# Shaping a nanobody against ribosomal protein uS8

The target is bacterial small ribosomal subunit protein uS8: MMVTDPISNMLIAIKNGAKAGKETVIIPHSNLKYAIASLLEREGYIKNVNKRGKKVKKFIACDIVYGTDKKTAKLTDLKRISKPSCRVYCPVGEIRNVRNGFGLAVFSTPKGLLTDREARAQKVGGELMFKIW

The starting nanobody, numbered sequentially rather than by an antibody scheme: QVQLQESGGGLVQPGGSLRLSCAASGSVLGIGTAGWYRQDPGKGRELVALIYSNGRTLYAGSVKGRFTISRDNAKNTVYLEMSSLKPEDTAVYYCNARVWLRGGFGPYFWGQGTQVTVSS

The predicted pose of the binder on its target:
Amino acid sequence: MMVTDPISNMLIAIKNGAKAGKETVIIPHSNLKYAIASLLEREGYIKNVNKRGKKVKKFIACDIVYGTDKKTAKLTDLKRISKPSCRVYCPVGEIRNVRNGFGLAVFSTPKGLLTDREARAQKVGGELMFKIW
Amino acid sequence: QVQLQESGGGLVQPGGSLRLSCAASGSVLGIGTAGWYRQDPGKGRELVALIYSNGRTLYAGSVKGRFTISRDNAKNTVYLEMSSLKPEDTAVYYCNARVWLRGGFGPYFWGQGTQVTVSS
């Protein structure tokens, strides 16, 4: 059985959880997935990110953040851009706004996982991992 | 329709203090990630401080320990408390904030800027 993109699986699980109105989404742990979850938490798309389970079988628990109606998540959609089969890199001078500024892009850079605005502020480019809005 | 209104700039002596405010108005349900940037004439804007939706903060090295960014979500306002001001802190300070609109996060907006001058 082939696992083609664990990051896509994580993003799909969060997107589907939000559309289904779930309170919490559980994702198999990796350091990269935890860094992504931490970024989404600081930007307000999810909350209460924590590690659970034993050292060999760890998971990430993430709570979905909903608007005032308690039914509509702040997250509208996610799009995986760079994939193991086709990496996408973007120098700092070519970083574009997402959805005319309504979304954000997540980059893997030498300075860590950064949003498009953080990457521009720190003057680094990197691998364009995904977009969220 | 959405506006960010900065205030609190002015002239101050070295070692002095100022408090900048940035209030969001219009059809704004809340403020997400926000920050303060500053600009010398003829140069680009540089990051001074960020405050994320979850309250985490990040500071430029040149201001760490002297400046404090904070937020009041009830007032849709972000603050920059500046202390131990130095002449090199002289600049136009700009607020940059992402706002929450109906249907999700909106774009980042810039304020008009407020002048801070540190001089004897």
């Amino acid at each position: 059985m082939m696992v083609t993109d664990p990051i896509s699986n994580m993003l799909i699980a969060i997107k589907n959880g939000a559309k289904a109105g779930k309170e919490t989404v559980i994702i198999p742990h990796s350091n990269l997935k935890y860094a992504i979850a931490s970024l989404l938490e600081r930007e307000g798309y999810i909350k209460n990110v924590n590690k659970r389970g034993k050292k060999v079988k760890k998971f990430i628990a993430c709570d979905i953040v909903y608007g005032t109606d308690k039914k509509t998540a702040k997250l509208t959609d996610l799009k995986r851009i760079s994939k193991p089969s086709c990496r996408v890199y973007c120098p700092v001078g070519e970083i574009r706004n997402v959805r005319n500024g309504f979304g954000l892009a997540v980059f893997s850079t030498p300075k860590g996982l950064l949003t498009d605005r953080e990457a521009r502020a720190q003057k680094v480019g990197g691998e364009l991992m995904f977009k969220i809005w | 329709q959405v506006q960010l209104q900065e205030s609190g700039g002015g002239l101050v002596q070295p070692g002095g203090s100022l408090r900048l405010s940035c209030a969001a108005s219009g059809s704004v349900l809340g403020i997400g990630t926000a920050g303060w940037y500053r600009q010398d004439p003829g140069k680009g804007r540089e990051l001074v401080a960020l405050i994320y939706s979850n309250g985490r903060t990040l500071y430029a090295g040149s201001v760490k320990g002297r400046f404090t960014i904070s937020r009041d979500n009830a007032k849709n306002t972000v603050y920059l408390e500046m202390s131990s001001l130095k002449p090199e802190d002289t600049a136009v300070y700009y607020c940059n904030a992402r706002v929450w609109l109906r249907g999700g996060f909106g774009p980042y907006f810039w304020g008009q800027g407020t002048q801070v001058t540190v001089s004897s």

Every structure and binding effect described here is computed, and none is measured.

## 1. N54T+L101M

Rank N54T+L101M against the starting design: which is expected to bind more strongly?

Prediction: The starting design, which remains the running best.

Binder Asn54 in CDR2 rests against target Arg42, while binder Leu101 in CDR3 only grazes target Phe102. Threonine branches close to the backbone and may suit the loop less well, but the mutant cannot be placed reliably on the target, and neither substitution is tested alone.

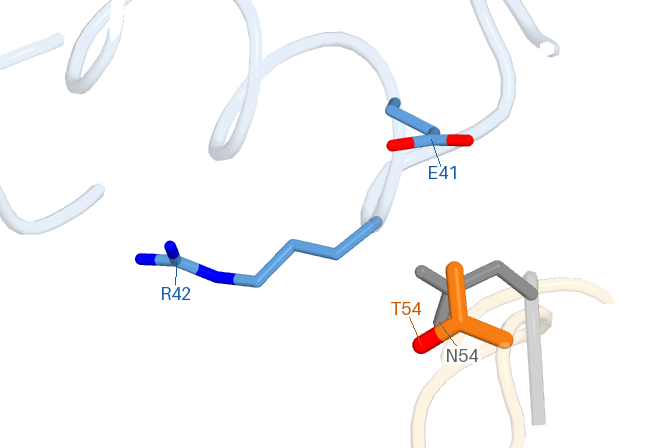
N54T beside target Glu41 and Arg42, with the old side chain gray, the new one orange and target residues blue. The close-ups each come from a single predicted structure, whose polar contacts are dashed; the text counts only contacts that most of the models share.

## 2. S53R+G104S+F105Y+Y108R

Does S53R+G104S+F105Y+Y108R leave predicted affinity intact?

Prediction: No, affinity drops sharply.

Binder Ser53 hydrogen-bonds to the backbone of target Arg42 and Glu43. In CDR3, Gly104 brushes target Lys74, Phe105 lies against target Tyr45, and Tyr108 against target Arg117. Arginine at binder position 108 could repel that target arginine, and at 53 it could crowd a close approach. With no dependable model of the mutant complex, both ideas remain inferences.

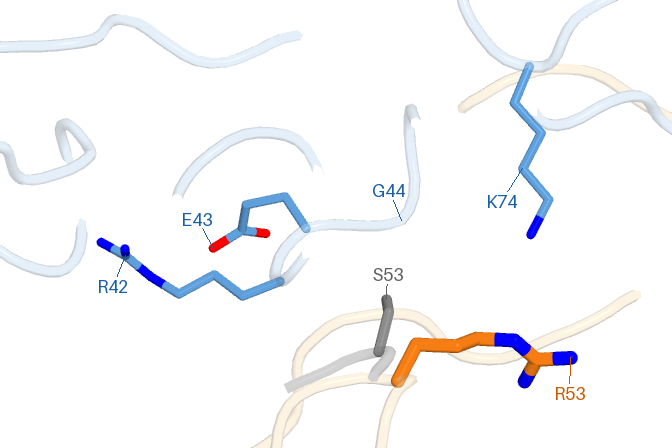
S53R, laid onto the earlier design's pose, with target Arg42, Glu43, Gly44 and Lys74.

## 3. G32N+S53V

Does G32N+S53V show enhanced predicted affinity over the running best?

Prediction: Yes, enhanced, and both substitutions carry forward.

Gly32 in CDR1 has no stable contact, whereas the amide-bearing Asn32 hydrogen-bonds to the backbone of target Glu43. Binder Val53 gives up serine's hydrogen bonds in this model and sits lightly along target Glu41 to Gly44, while binder Tyr52 gains packing against target Glu43. The new contacts may outweigh the lost ones, though the credit belongs to the pair.

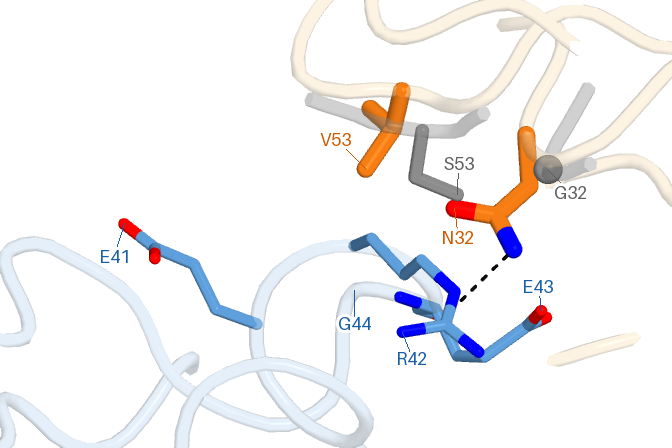
S53V and G32N with target Glu41, Arg42, Glu43 and Gly44.

## 4. Y52F+F105Y

Set Y52F+F105Y against the running best: which is the stronger predicted binder?

Prediction: The running best, by a wide margin.

Binder Tyr52 lies against target Arg42, Glu43 and Glu118 and hydrogen-bonds to the last. Phenylalanine lacks the hydroxyl suited to that carboxylate. Binder Phe105 meanwhile gains a hydroxyl where it meets target Gly44, Tyr45 and Lys74, perhaps without room for one. Either could explain why the mutant finds no convincing placement.

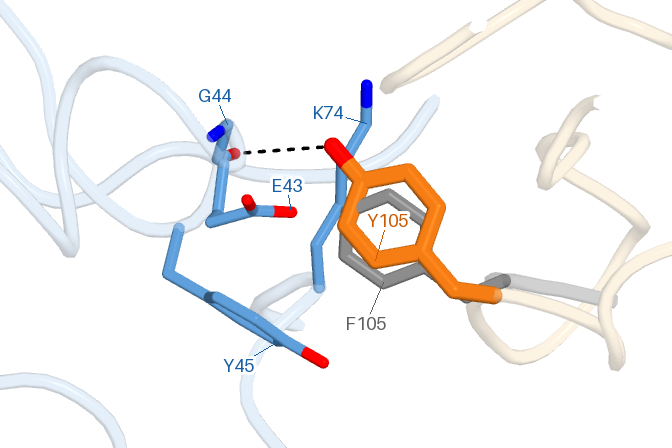
F105Y with target Glu43, Gly44, Tyr45 and Lys74.

## 5. V28I+L29S+T33A+N54D

Does V28I+L29S+T33A+N54D leave computed affinity unchanged?

Prediction: No, affinity actually increases, and this mutant becomes the running best.

Binder position 28 has no lasting contact before or after, and L29S removes a faint touch on target Thr68. Binder Ala33 loses threonine's hydrogen bond to target Glu43, only skimming it and target Arg117, but binder Tyr108 now bonds to that glutamate.

Binder Asp54 keeps the packing against target Arg42, whose positive charge may suit it, although it also approaches the negative target Glu41. These mixed contacts do not single out a cause.

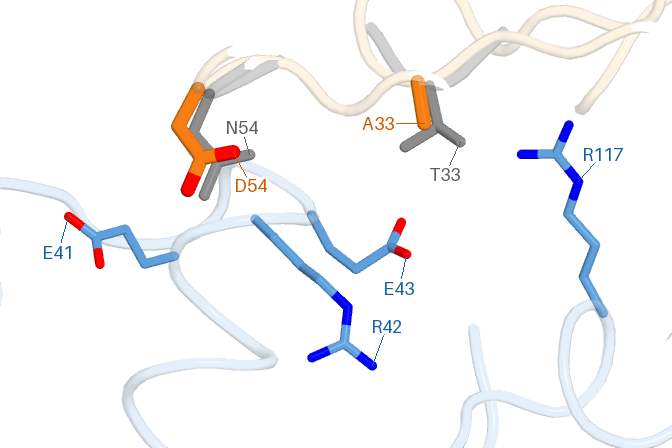
N54D and T33A with target Glu41, Arg42, Glu43 and Arg117.

## 6. S29G+F105K

Is modelled affinity enhanced in S29G+F105K?

Prediction: No, it is greatly diminished.

Binder Ser29 has no regular partner, but the ring of binder Phe105 presses against target Gly44, Tyr45 and Lys74. Lysine would replace that flat, nonpolar surface with a positive charge near the target's own lysine. F105K is thus the likelier cause, although the mutant's binding geometry is uncertain.

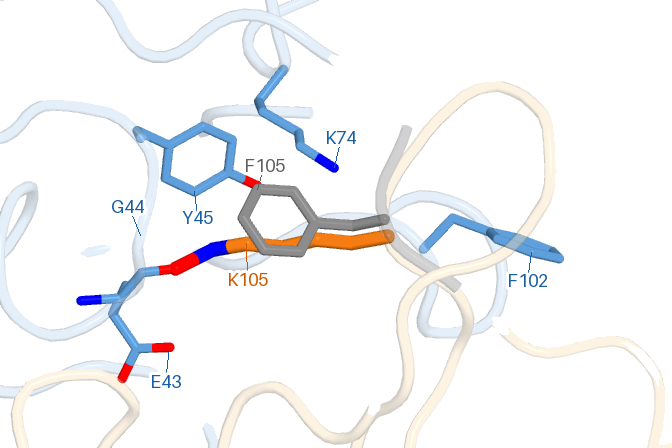
F105K with target Glu43, Gly44, Tyr45, Lys74 and Phe102.

## 7. G35F+Y52D

Which should bind more strongly, G35F+Y52D or the running best?

Prediction: The running best binds far more strongly.

Binder Gly35 just reaches target Arg117, and a phenyl ring may not fit there. Aspartate at binder position 52 removes the ring that meets target Arg42 and would put a negative charge near target Glu43 and Glu118. Crowding and repulsion are both plausible, but no trustworthy complex emerges to distinguish them.

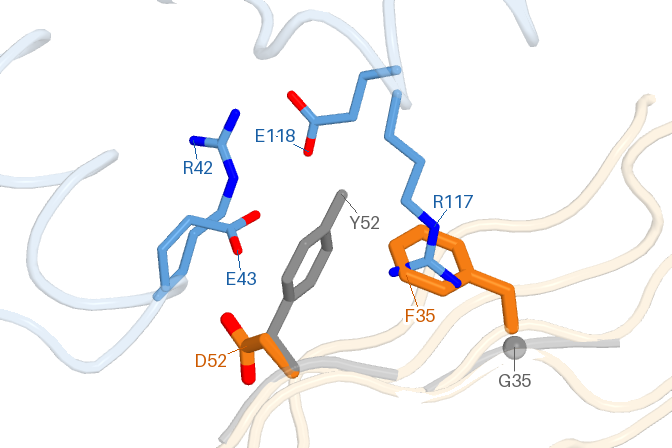
Y52D and G35F, laid onto the earlier design's pose, with target Arg42, Glu43, Arg117 and Glu118.

## 8. N96A+G104S

Does predicted affinity hold up under N96A+G104S?

Prediction: No, it falls steeply.

Asn96 in CDR3 hydrogen-bonds to target Arg117, a contact that alanine's methyl group does not replace. Binder Ser104 loses glycine's slight touch on target Lys74, and the bond from binder Tyr108 to target Glu43 also disappears. Losing the arginine's polar partner is a reasonable explanation, though replacing glycine could also distort the loop.

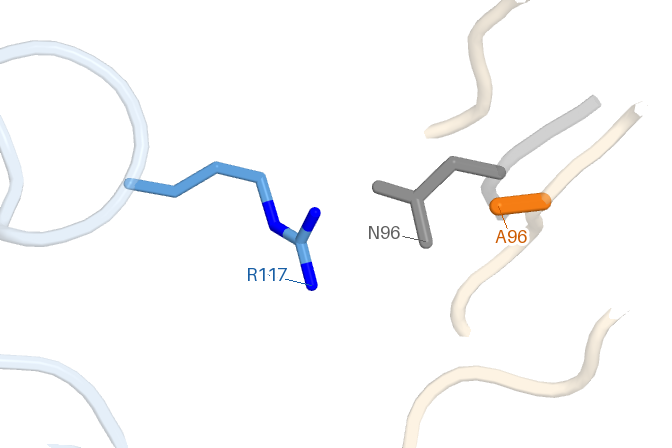
N96A with target Arg117.

## 9. F105Q+G106L

Does F105Q+G106L improve on the computed affinity of the running best?

Prediction: No, affinity is much diminished.

Flexible, polar glutamine is probably a poor substitute for binder Phe105 against target Gly44, Tyr45 and Lys74. Next door, binder Gly106 skims target Gly101 and Phe102, where leucine would add bulk and restrict the backbone. The mutant has no well-defined docking, so the blame cannot be divided.

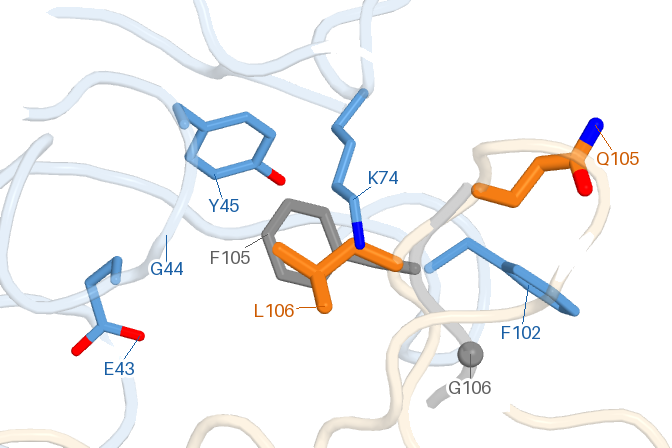
F105Q and G106L with target Glu43, Gly44, Tyr45, Lys74 and Phe102.

## 10. S29T+V53P

Rank S29T+V53P against the running best: which is modelled to bind more tightly?

Prediction: The running best, and by a lot.

Binder position 29 makes no persistent contact as serine or threonine. In the current running best, binder Val53 packs against target Arg42, and their backbones share a hydrogen bond. Proline, which has no backbone NH to donate, loses that bond and scarcely reaches the arginine, plausibly explaining the decline. Binder Tyr108 also lets go of target Glu43.

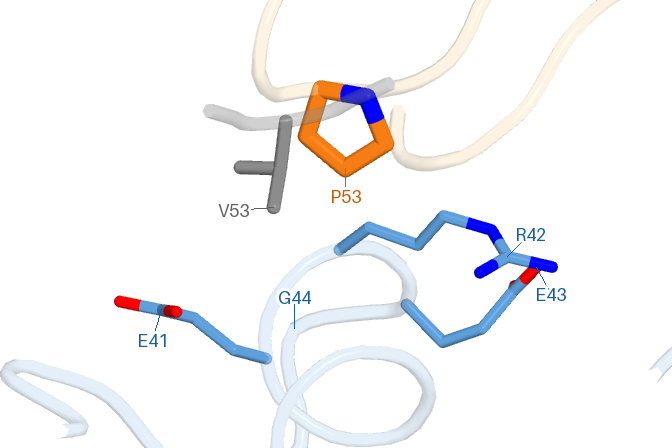
V53P with target Glu41, Arg42, Glu43 and Gly44.

## 11. A33T+V53S+D54N+R56N

Is expected affinity preserved in A33T+V53S+D54N+R56N?

Prediction: No, it drops a long way.

Binder Thr33, Ser53 and Asn54 restore starting residues. Threonine regains its bond to target Glu43 as binder Tyr108 loses its own, serine bonds to the backbone of target Arg42, and asparagine packs against that arginine.

The novelty is in CDR2 at Arg56, which hydrogen-bonds to target Ser38, forms a salt bridge with target Glu41 and leans on target Arg42 despite their like charges. The shorter, neutral asparagine keeps none of this. That loss probably matters, but the reversions may contribute too.

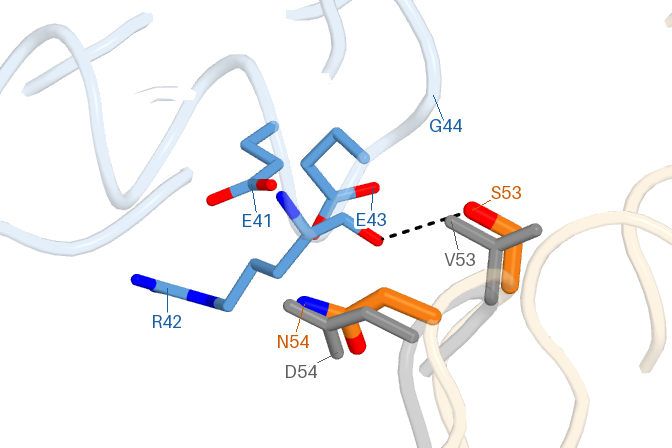
V53S and D54N with target Glu41, Arg42, Glu43 and Gly44.

## 12. N32G+A33T+V53P+D54N

Does N32G+A33T+V53P+D54N show enhanced modelled affinity?

Prediction: No, it is heavily diminished.

Binder Gly32 loses the hydrogen bond to the backbone of target Glu43. Binder Pro53 packs against target Arg42 and Glu43 but again lacks the backbone bond, while binder Asn54 stays against the arginine. Binder Thr33 bonds to target Glu43 in place of binder Tyr108, and binder Trp100 loses its packing on target Lys74. Both proline mutants suggest that bonding to the target's backbone matters, though neither isolates it.

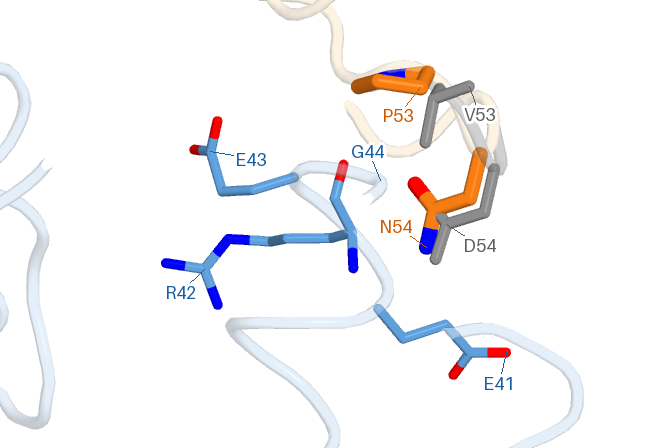
V53P and D54N with target Glu41, Arg42, Glu43 and Gly44.

## 13. Y52E+W100I

Between Y52E+W100I and the running best, which has the higher predicted affinity?

Prediction: The running best is far ahead.

Glutamate in place of binder Tyr52 would face the acidic target Glu43 and Glu118, inviting repulsion. Isoleucine also offers less surface than binder Trp100, whose broad ring covers target Gly44 and Lys74. Either loss could be costly, and the mutant's position on the target is unresolved.

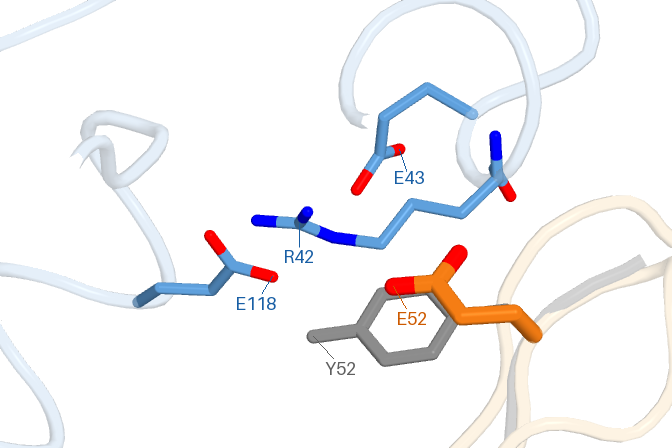
Y52E, laid onto the earlier design's pose, with target Arg42, Glu43 and Glu118.

## 14. G30S+R102G

Does G30S+R102G leave predicted affinity where it is?

Prediction: No, affinity rises, and both substitutions join the running best.

Ser30 in CDR1 gains a light touch on target Lys74 that glycine lacks, while Gly102 in CDR3 gives up arginine's marginal contact with target Thr68. Binder Phe105 stops packing against target Gly44, and binder Tyr108 loses its bond to target Glu43, so that bond appears dispensable. The contacts do not explain the gain; altered loop flexibility is one possibility.

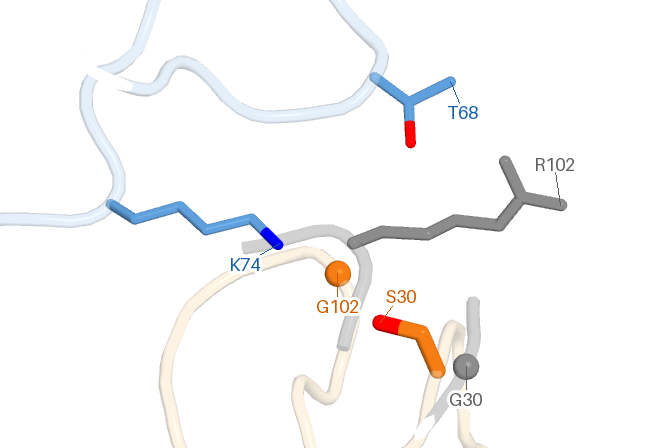
R102G and G30S with target Thr68 and Lys74.

## 15. S29D+N96G+W100M+G106V

Does S29D+N96G+W100M+G106V raise computed affinity above the running best?

Prediction: No, affinity is far lower, and the running best stands.

Binder Ser29 merely brushes target Thr68, as binder Gly106 does target Gly101 and Phe102. More substantially, N96G removes a hydrogen-bonding partner of target Arg117, and W100M removes the ring against target Lys74. Those losses are natural suspects, but valine could also strain CDR3, and the modelled complex is too uncertain to decide.

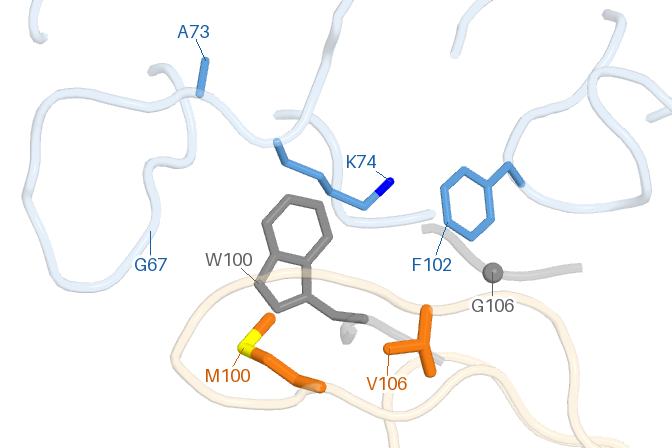
W100M and G106V with target Gly67, Ala73, Lys74 and Phe102.

## What does uS8 want from a binder?

The overall best is mutant 14, which carries V28I+L29S+G30S+G32N+T33A+S53V+N54D+R102G. It is predicted to bind far better than the start, with moderate confidence in its interface.

Its sequence: QVQLQESGGGLVQPGGSLRLSCAASGSISSINAAGWYRQDPGKGRELVALIYVDGRTLYAGSVKGRFTISRDNAKNTVYLEMSSLKPEDTAVYYCNARVWLGGGFGPYFWGQGTQVTVSS

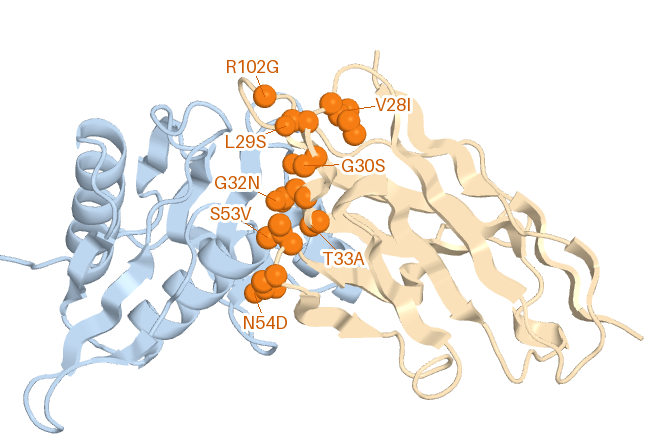
The final complex, with the target pale blue, the binder pale orange and side chains that differ from the start as orange spheres.

Around target Ser38 to Glu43, the predictions favor hydrogen bonds to the backbone, supplied by binder Asn32, the main chain of Val53 and the long Arg56, which also pairs with target Glu41. They favor tyrosine at binder position 52, with a ring for packing and a hydroxyl for target Glu118. A small binder Ala33 and an acidic Asp54 are supported as part of a group.

In CDR3, they favor aromatic Trp100 and Phe105 against target Lys74, the latter also meeting target Tyr45, and polar Asn96 with aromatic Tyr108 against target Arg117. Binder Arg98 and Pro107 engage the region around target Phe102, and framework Leu47 meets target Ala121, but these positions go untested.

The predictions argue against acids or phenylalanine at binder position 52, proline at 53, shortening Arg56 or Asn96, replacing the rings at 100, 105 and 108, and enlarging Gly104 or Gly106. Each warning comes from combined substitutions, so the firmest are those that recur: keep the binder's Tyr52 and Phe105.